Mutants of a minibinder against an anti-sigma factor antagonist

The target is an anti-sigma factor antagonist from Streptosporangiaceae.

Target sequence: MTAAVELTPMSNGSDDRILVAALTGALDHSNADQLREDVRAALAPEQRELVLDLTALEFCDSTGLRTLLDVRELLSERGGAVSLVNLNARLSKMFRITGLIRGFEVTADLAEALGGARARIRSSSS

Starting binder sequence: PDEELIDAITRLAYSLSRRILEPHERPAEEEALERAREALRAYMEVEGDDPPDTDLIALAMHIAFNPDAEIPRTPEEFRRFFREN

Structure prediction before any mutation:
């Protein structure tokens, strides 16, 4: 088995329009396209917000960054956004240096990300 | 320096950068790209031909997005760049 990245949907308990999922392992050139397709397959038609828990994401290279932006575009085409939770220190620094932090909602915990996603849904629905 | 790698990373950095900046925020494109290539050449001369991909893309994107940033040239300057940003 190659270096694996795994997307694991999680129950968020309150809003069918938000997909919450953990991303585990190492995101790199060997699995980046599969992750993009896994996200596409996991999104139900009504889901416009994605919250990715990155607690268990141990590695991400430049292809991985491209893939996260591709995922962002999938959600943007639906009128929504991608939230990233629990970036480790190295990833957080890389996002700041590259400016990628401007392209995502980055939060310290899942509850904050869910609150933000719900607020965006309410704003776009009103 | 490996100009094919530099060009590939610069193109990737530019592609990623324009996906997160608003059109009015984008620096003059050709100048930003040339500065990024210059920074990558300098870094590869300091680190040799195998620096980590993540260092290359982070450097290129930072320089491309920040037209006033000084391009590091020496090993100490690169260590400071990555430590302080």
């Amino acid at each position: 088995m190659t270096a694996a990245v795994e997307l694991t949907p999680m129950s968020n308990g309150s809003d069918d329009r938000i997909l919450v999922a953990a991303l585990t392992g190492a995101l790199d050139h060997s699995n980046a396209d599969q992750l993009r397709e896994d996200v596409r397959a996991a999104l139900a038609p009504e889901q416009r917000e994605l919250v990715l828990d990155l607690t268990a994401l141990e590695f991400c290279d430049s292809t991985g960054l491209r893939t996260l932006l591709d995922v962002r575009e999938l959600l943007s085409e639906r009128g929504g956004a991608v939230s990233l939770v629990n970036l480790n220190a190295r990833l957080s620094k890389m996002f700041r240096i590259t400016g990628l932090i401007r392209g995502f909602e980055v939060t310290a915990d899942l509850a904050e990300a869910l609150g933000g996603a719900r607020a965006r849904i309410r704003s776009s629905s009103s | 320096p490996d100009e094919e790698l530099i060009d590939a990373i610069t193109r990737l950095a530019y592609s990623l950068s324009r996906r997160i900046l608003e059109p009015h925020e984008r620096p003059a494109e050709e100048e930003a790209l040339e500065r990024a290539r210059e920074a990558l050449r300098a870094y590869m001369e300091v680190e040799g031909d195998d620096p980590p991909d993540t260092d290359l893309i982070a450097l290129a994107m930072h320089i491309a997005f920040n037209p006033d940033a000084e391009i590091p040239r020496t090993p100490e300057e690169f260590r400071r760049f990555f430590r302080e940003n």

All structures and binding outcomes described here are predicted computationally, and none has been measured.

The first mutant carries Arg19Ala in helix 1 of the binder. The starting design cannot be placed reliably on the target, so Arg19 has no assignable contacts. The predicted effect is negative. The mutant's position is also uncertain, leaving no structural explanation, and the starting sequence remains the working design.

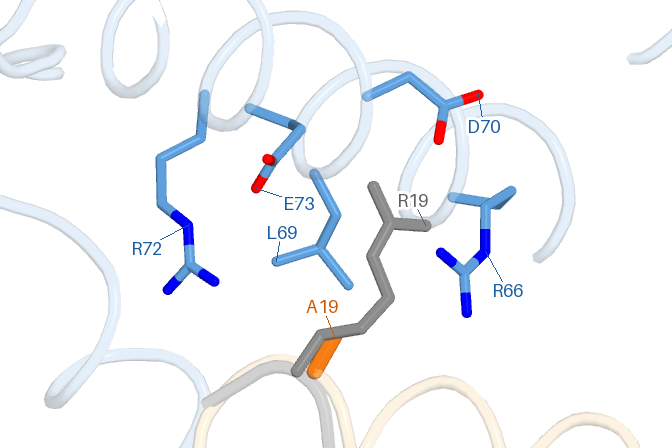
Arg19Ala is shown with the old side chain in gray, the new one in orange, and target Arg66, Leu69, Asp70, Arg72 and Glu73 in blue. These views use one predicted model apiece and draw its polar contacts as dashes; some don't hold up in repeat predictions, and the text doesn't count them.

Phe82Trp enlarges an aromatic residue in helix 4, again with no known contacts beforehand. The predicted effect is strongly positive, and this mutant becomes the working design. The binder now docks in a defined position, where Trp82 rests against target Ile97 and its backbone hydrogen-bonds to target Lys93. The larger ring may help seat helix 4 against this surface.

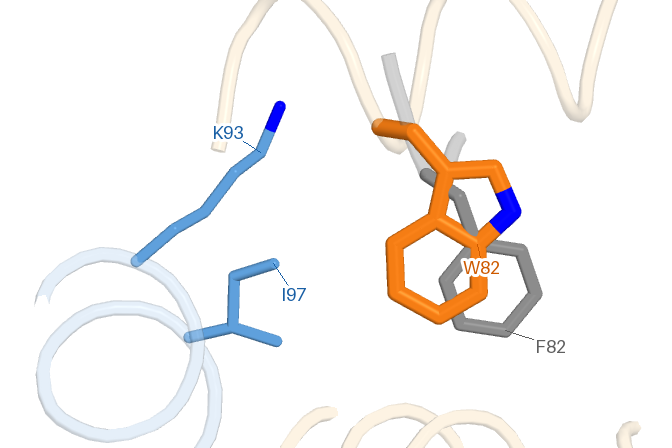
Phe82Trp is shown with target Lys93 and Ile97.

Arg19Trp replaces an arginine that now lies against target Leu69, hydrogen-bonds to that residue's backbone and forms a salt bridge with target Asp70. The arginine's own backbone bonds to target Arg72. The change has a large negative predicted effect, and the binder no longer docks reliably. A bulky neutral ring probably cannot stand in for the flexible, charged side chain.

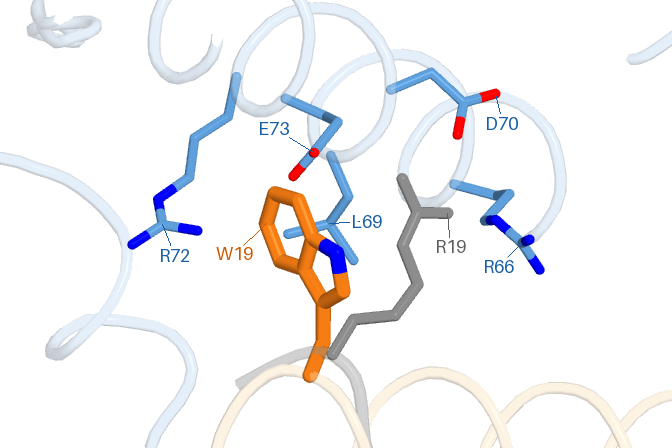
Arg19Trp is shown with target Leu69, Asp70 and Arg72.

The next mutant combines Leu16Met in helix 1 with Ile57Leu in helix 3. Leu16 touches target Arg66 and Leu69, while Ile57 touches target Ser62 and Leu65. The predicted effect is positive, and both changes are kept. Met16 retains the old contacts and also reaches target Leu65 and Leu100, whereas Leu57 here touches only target Ser62. Elsewhere, binder Leu12, Asp53 and Ala58 gain contacts and Thr54 loses one. The longer methionine plausibly fits better among the target's leucines, although the two changes cannot be credited separately.

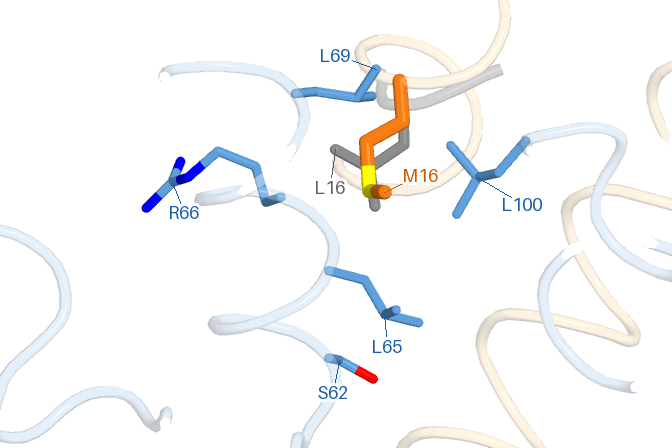
Leu16Met is shown with target Leu65, Arg66, Leu69 and Leu100.

Phe65Arg in helix 3 is paired with Ala69Val in a loop. Neither original residue contacts the target consistently. Together the changes have a positive predicted effect and enter the working design. Arg65 hydrogen-bonds to the backbone of target Ile97 and Thr98, while Val69 makes no lasting contact. Arginine suits the carbonyl groups typically exposed at the end of a helix, making it the likelier contributor, but an indirect role for the valine is not excluded.

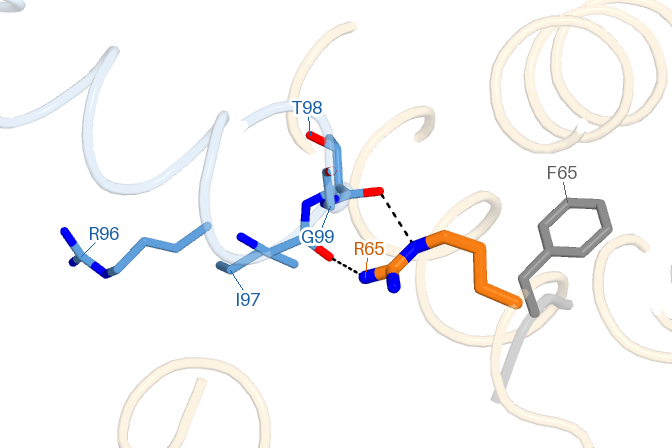
Phe65Arg is shown with target Arg96, Ile97, Thr98 and Gly99.

Met16Leu is combined with Asp53Ala in helix 3. Met16 contacts target Leu65, Arg66, Leu69 and Leu100. Asp53 hydrogen-bonds to the side chain and backbone of target Ser62, close to the like charge of target Asp61. The predicted effect is strongly negative. Leu16 falls short of target Leu65 and Leu100, Ala53 makes no stable contact, and binder Leu12 and Leu57 lose target Arg66 and Leu65, respectively. The lost packing and hydrogen bonds apparently outweigh any relief of charge repulsion.

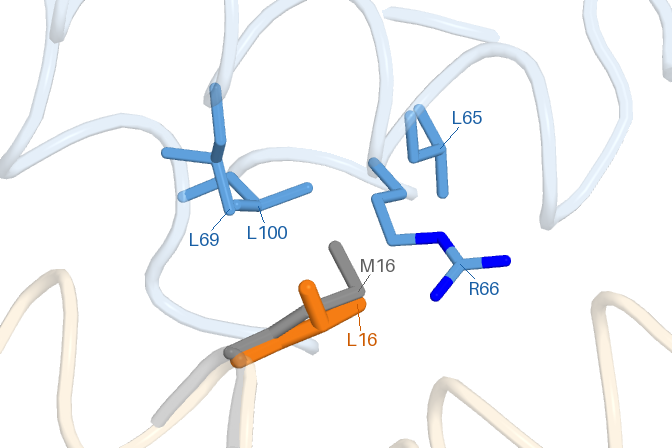
Met16Leu is shown with target Leu65, Arg66, Leu69 and Leu100.

Ile20Trp alters a helix 1 residue that sits against target Leu69, Gly99 and Leu100. A large negative effect is predicted. Trp20 keeps these neighbours, reaches target Arg102 and hydrogen-bonds to the backbone of target Gly99, but binder Arg19 loses its hydrogen bonds to target Leu69 and Arg72. The ring seems to gain its contacts by displacing a more valuable neighbour.

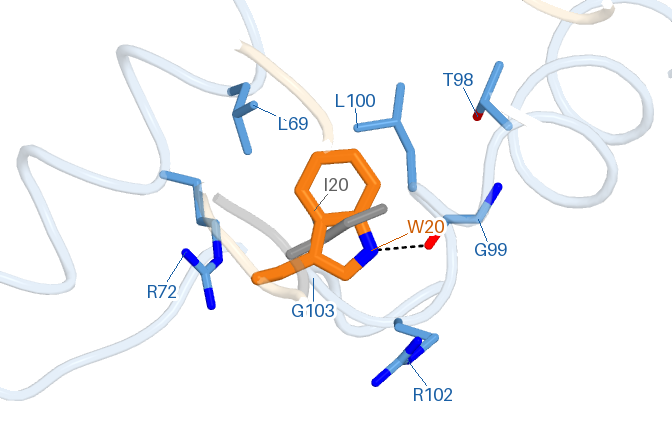
Ile20Trp is shown with target Leu69, Gly99, Leu100 and Arg102.

Arg19His is tested with His62Val in helix 3. Arg19 engages target Leu69, Asp70 and Arg72, and His62 touches target Ile97 and hydrogen-bonds to its backbone. For this pair the predicted effect is negative. His19 bonds to target Arg66 and touches target Glu73 but lacks the salt bridge, and Val62 retains only nonpolar contact. Binder Met61, Phe81 and Trp82 also lose interactions, and gains at Leu12, Ser15 and Thr54 appear not to compensate. Either change could be responsible.

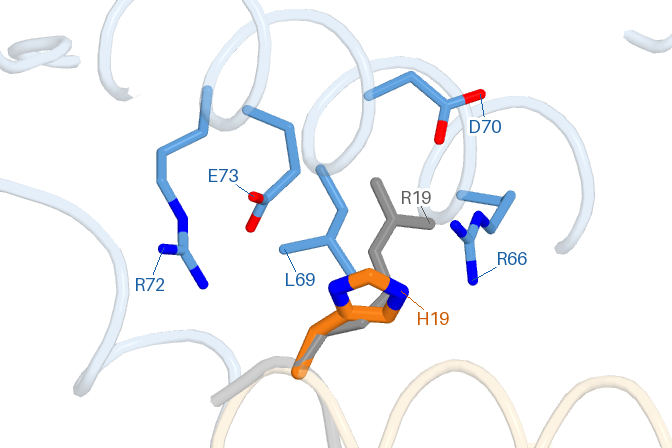
Arg19His is shown with target Arg66, Leu69, Asp70, Arg72 and Glu73.

Arg19Thr on its own shortens the side chain that reaches target Leu69 and Asp70. Its predicted effect is negative. Thr19 still touches target Leu69 and keeps its backbone bond to target Arg72, but the salt bridge and the hydrogen bond to the Leu69 backbone disappear. This suggests that arginine's length and charge both matter here.

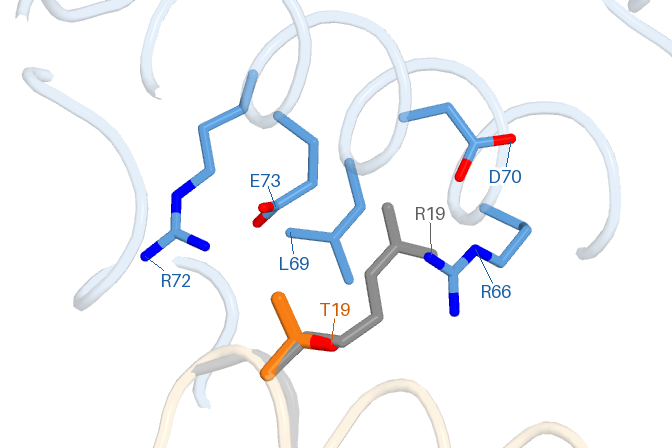
Arg19Thr is shown with target Leu69, Asp70 and Arg72.

Asp50Gly changes a loop residue with no regular target contact, and the accompanying Thr54Ala changes a helix 3 residue that touches target Asp61 and hydrogen-bonds to target Arg90. The predicted effect is roughly neutral, and the working design stays as it is. Ala54 keeps the contact with target Asp61 but loses the hydrogen bond, which may be dispensable because binder Asp55 also engages target Arg90.

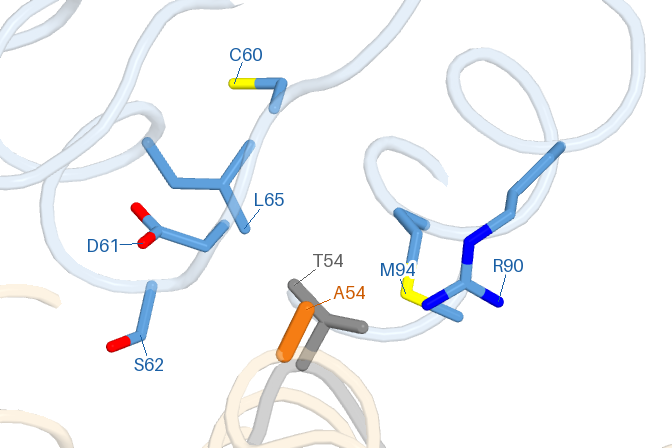
Thr54Ala is shown with target Asp61, Arg90 and Met94.

Arg19Trp is next combined with Asp55Asn in helix 3. The original residues form salt bridges with target Asp70 and Arg90, respectively. The mutant has a strongly negative predicted effect. Trp19 lies against target Leu69 and Glu73 without hydrogen bonds, and Asn55 only grazes target Met94. Binder Ser15 gains a bond to target Arg66, while Met61 loses target Leu100. Removing charge pairs from both helices is a likely cause, though Arg19Trp alone is very damaging in an earlier design, so the cost of Asp55Asn is unclear.

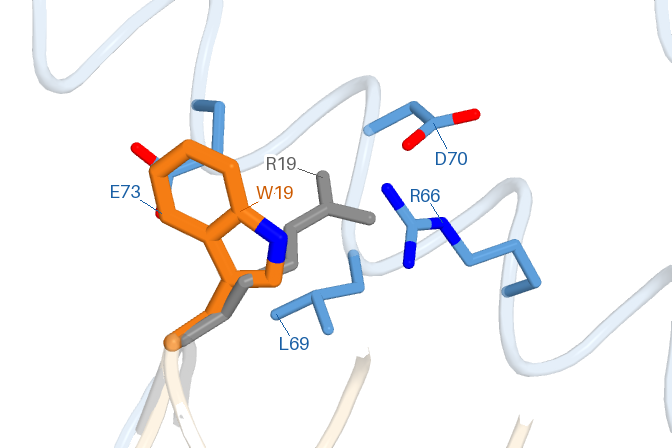
Arg19Trp is shown with target Arg66, Leu69, Asp70 and Glu73.

Met61Leu and Arg65Ser both fall in helix 3, where Met61 contacts target Thr98 and Leu100 and Arg65 bonds to the backbone of target Ile97 and Thr98. Their joint predicted effect is negative. Leu61 touches only target Thr98 and Ser65 has no persistent contact, although binder Ile20 now reaches target Arg102. Both replacements are probably too short to do the work of the originals.

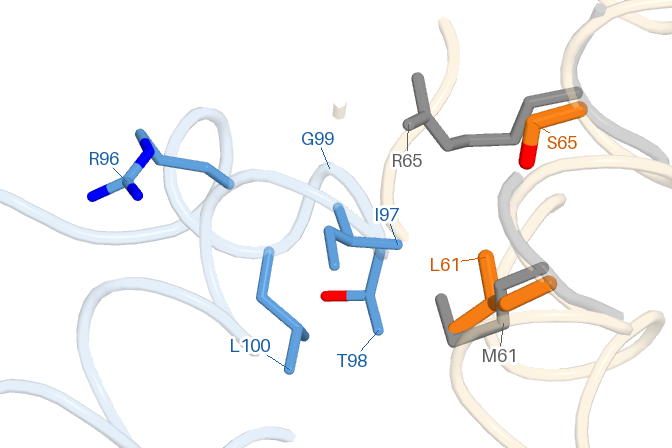
Arg65Ser and Met61Leu are shown with target Ile97, Thr98 and Leu100.

Glu25Trp, in the loop after helix 1, comes with Asp55Thr. Glu25 forms a salt bridge with target Arg102, as Asp55 does with target Arg90. The predicted effect is large and negative. Neither new residue holds a target contact, and binder Met61 and Phe81 lose target Leu100 and Ile97, respectively. Binder Leu21 now touches target Arg102, but this is presumably a poor substitute for pairing the target's arginines with acidic groups.

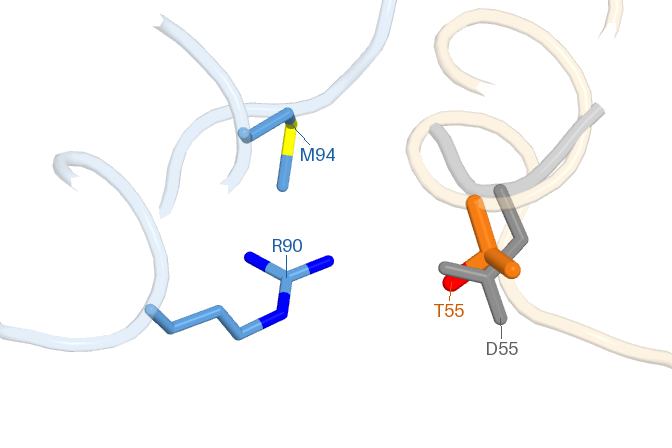
Asp55Thr is shown with target Arg90 and Met94.

Another mutant joins Ile20Glu to Arg65Lys. Ile20 rests on target Leu69, Gly99 and Leu100, and Arg65 bonds to the backbone of target Ile97 and Thr98. A strongly negative effect is predicted. Glu20 makes only glancing contacts, and Lys65 keeps just the bond to target Thr98. Binder Arg19 also loses its hydrogen bonds to target Leu69 and Arg72, and Glu25 loses its salt bridge. Placing a charge against a hydrophobic patch may unsettle this whole region, with the lysine possibly adding to the loss.

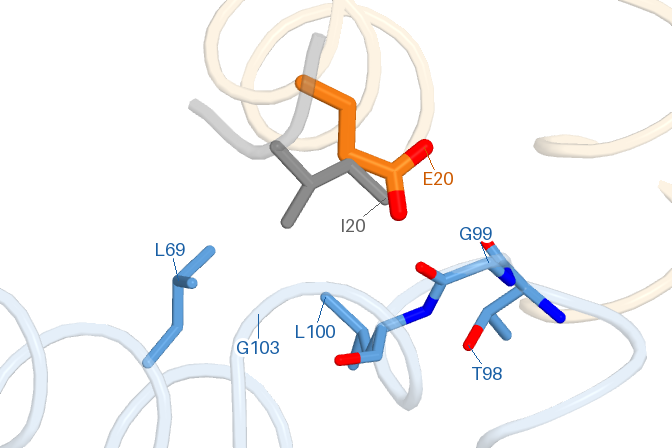
Ile20Glu is shown with target Leu69, Gly99 and Leu100.

Leu12Asn puts a polar residue at a helix 1 position that touches target Arg66. The prediction is essentially unchanged, and the change is not adopted. Asn12 hydrogen-bonds to the same arginine, and binder Thr54 gains contact with target Met94. A polar interaction seems to serve about as well as a nonpolar one here.

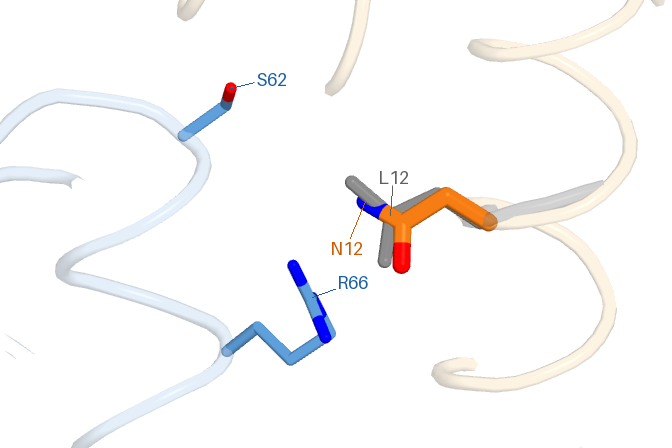
Leu12Asn is shown with target Ser62 and Arg66.

Glu25Ile and Asp53Ser replace the acidic residues that pair with target Arg102 and hydrogen-bond to target Ser62, respectively. The predicted effect is negative. Ser53 preserves the hydrogen bonds and avoids the like charge of target Asp61, but Ile25 makes no consistent contact. Binder Met61, His62 and Phe81 lose interactions, while Leu12 and Thr54 gain some. The missing salt bridge is a plausible cause, though neither change is tested alone.

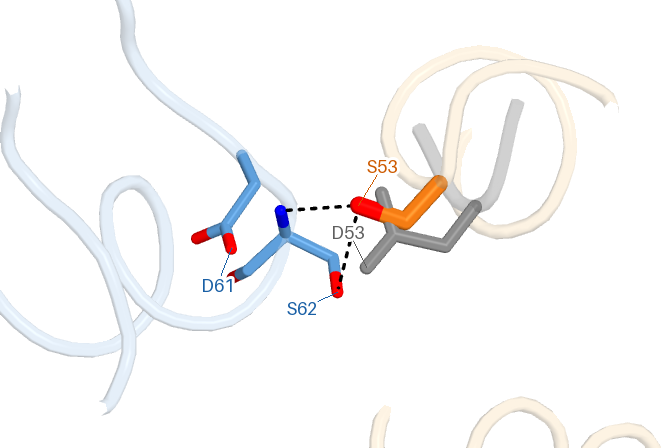
Asp53Ser is shown with target Asp61 and Ser62.

The best design overall carries Leu16Met, Ile57Leu, Phe65Arg, Ala69Val and Phe82Trp. Their combined predicted effect relative to the start is strongly positive, and the interface is modelled with confidence.

Final binder sequence: PDEELIDAITRLAYSMSRRILEPHERPAEEEALERAREALRAYMEVEGDDPPDTDLLALAMHIARNPDVEIPRTPEEFRRFWREN

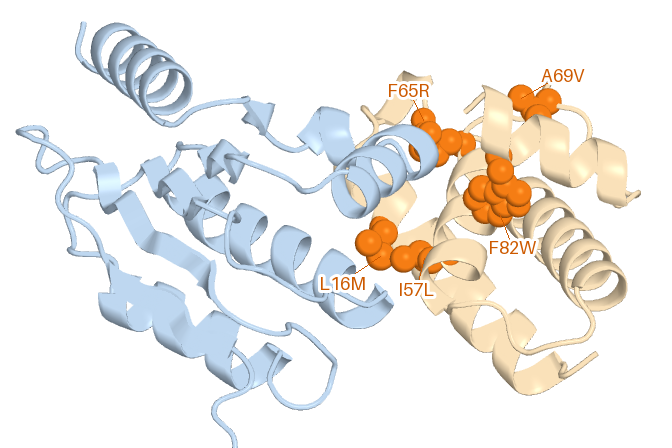
The final complex is shown with the target in pale blue, the binder in pale orange and the side chains that differ from the start as orange spheres.

Against this target, the predictions favor a hydrophobic centre flanked by matched polar groups. Binder Met16, Ile20, Leu57 and Met61 cover the patch formed by target Leu65, Leu69 and Leu100, with long, flexible methionines apparently preferred at positions 16 and 61. Tryptophan at position 82, the only change favorable on its own, joins binder Ala58, His62 and Phe81 around target Ile97.

Around this centre, the predictions favor arginine at position 19, facing target Asp70, over every replacement tried. Evidence from paired changes also supports acidic residues at positions 25 and 55 for target Arg102 and Arg90, a hydrogen-bonding residue at position 53 for target Ser62, and His62 and Arg65 for the target backbone around Ile97 and Thr98. Binder positions 12, 50 and 54 tolerate the changes tested. The predictions disfavor tryptophan at position 19 or 20 and, less directly, a negative charge at position 20, shorter side chains at positions 61 and 65, and removal of the salt bridges, even when new contacts form elsewhere.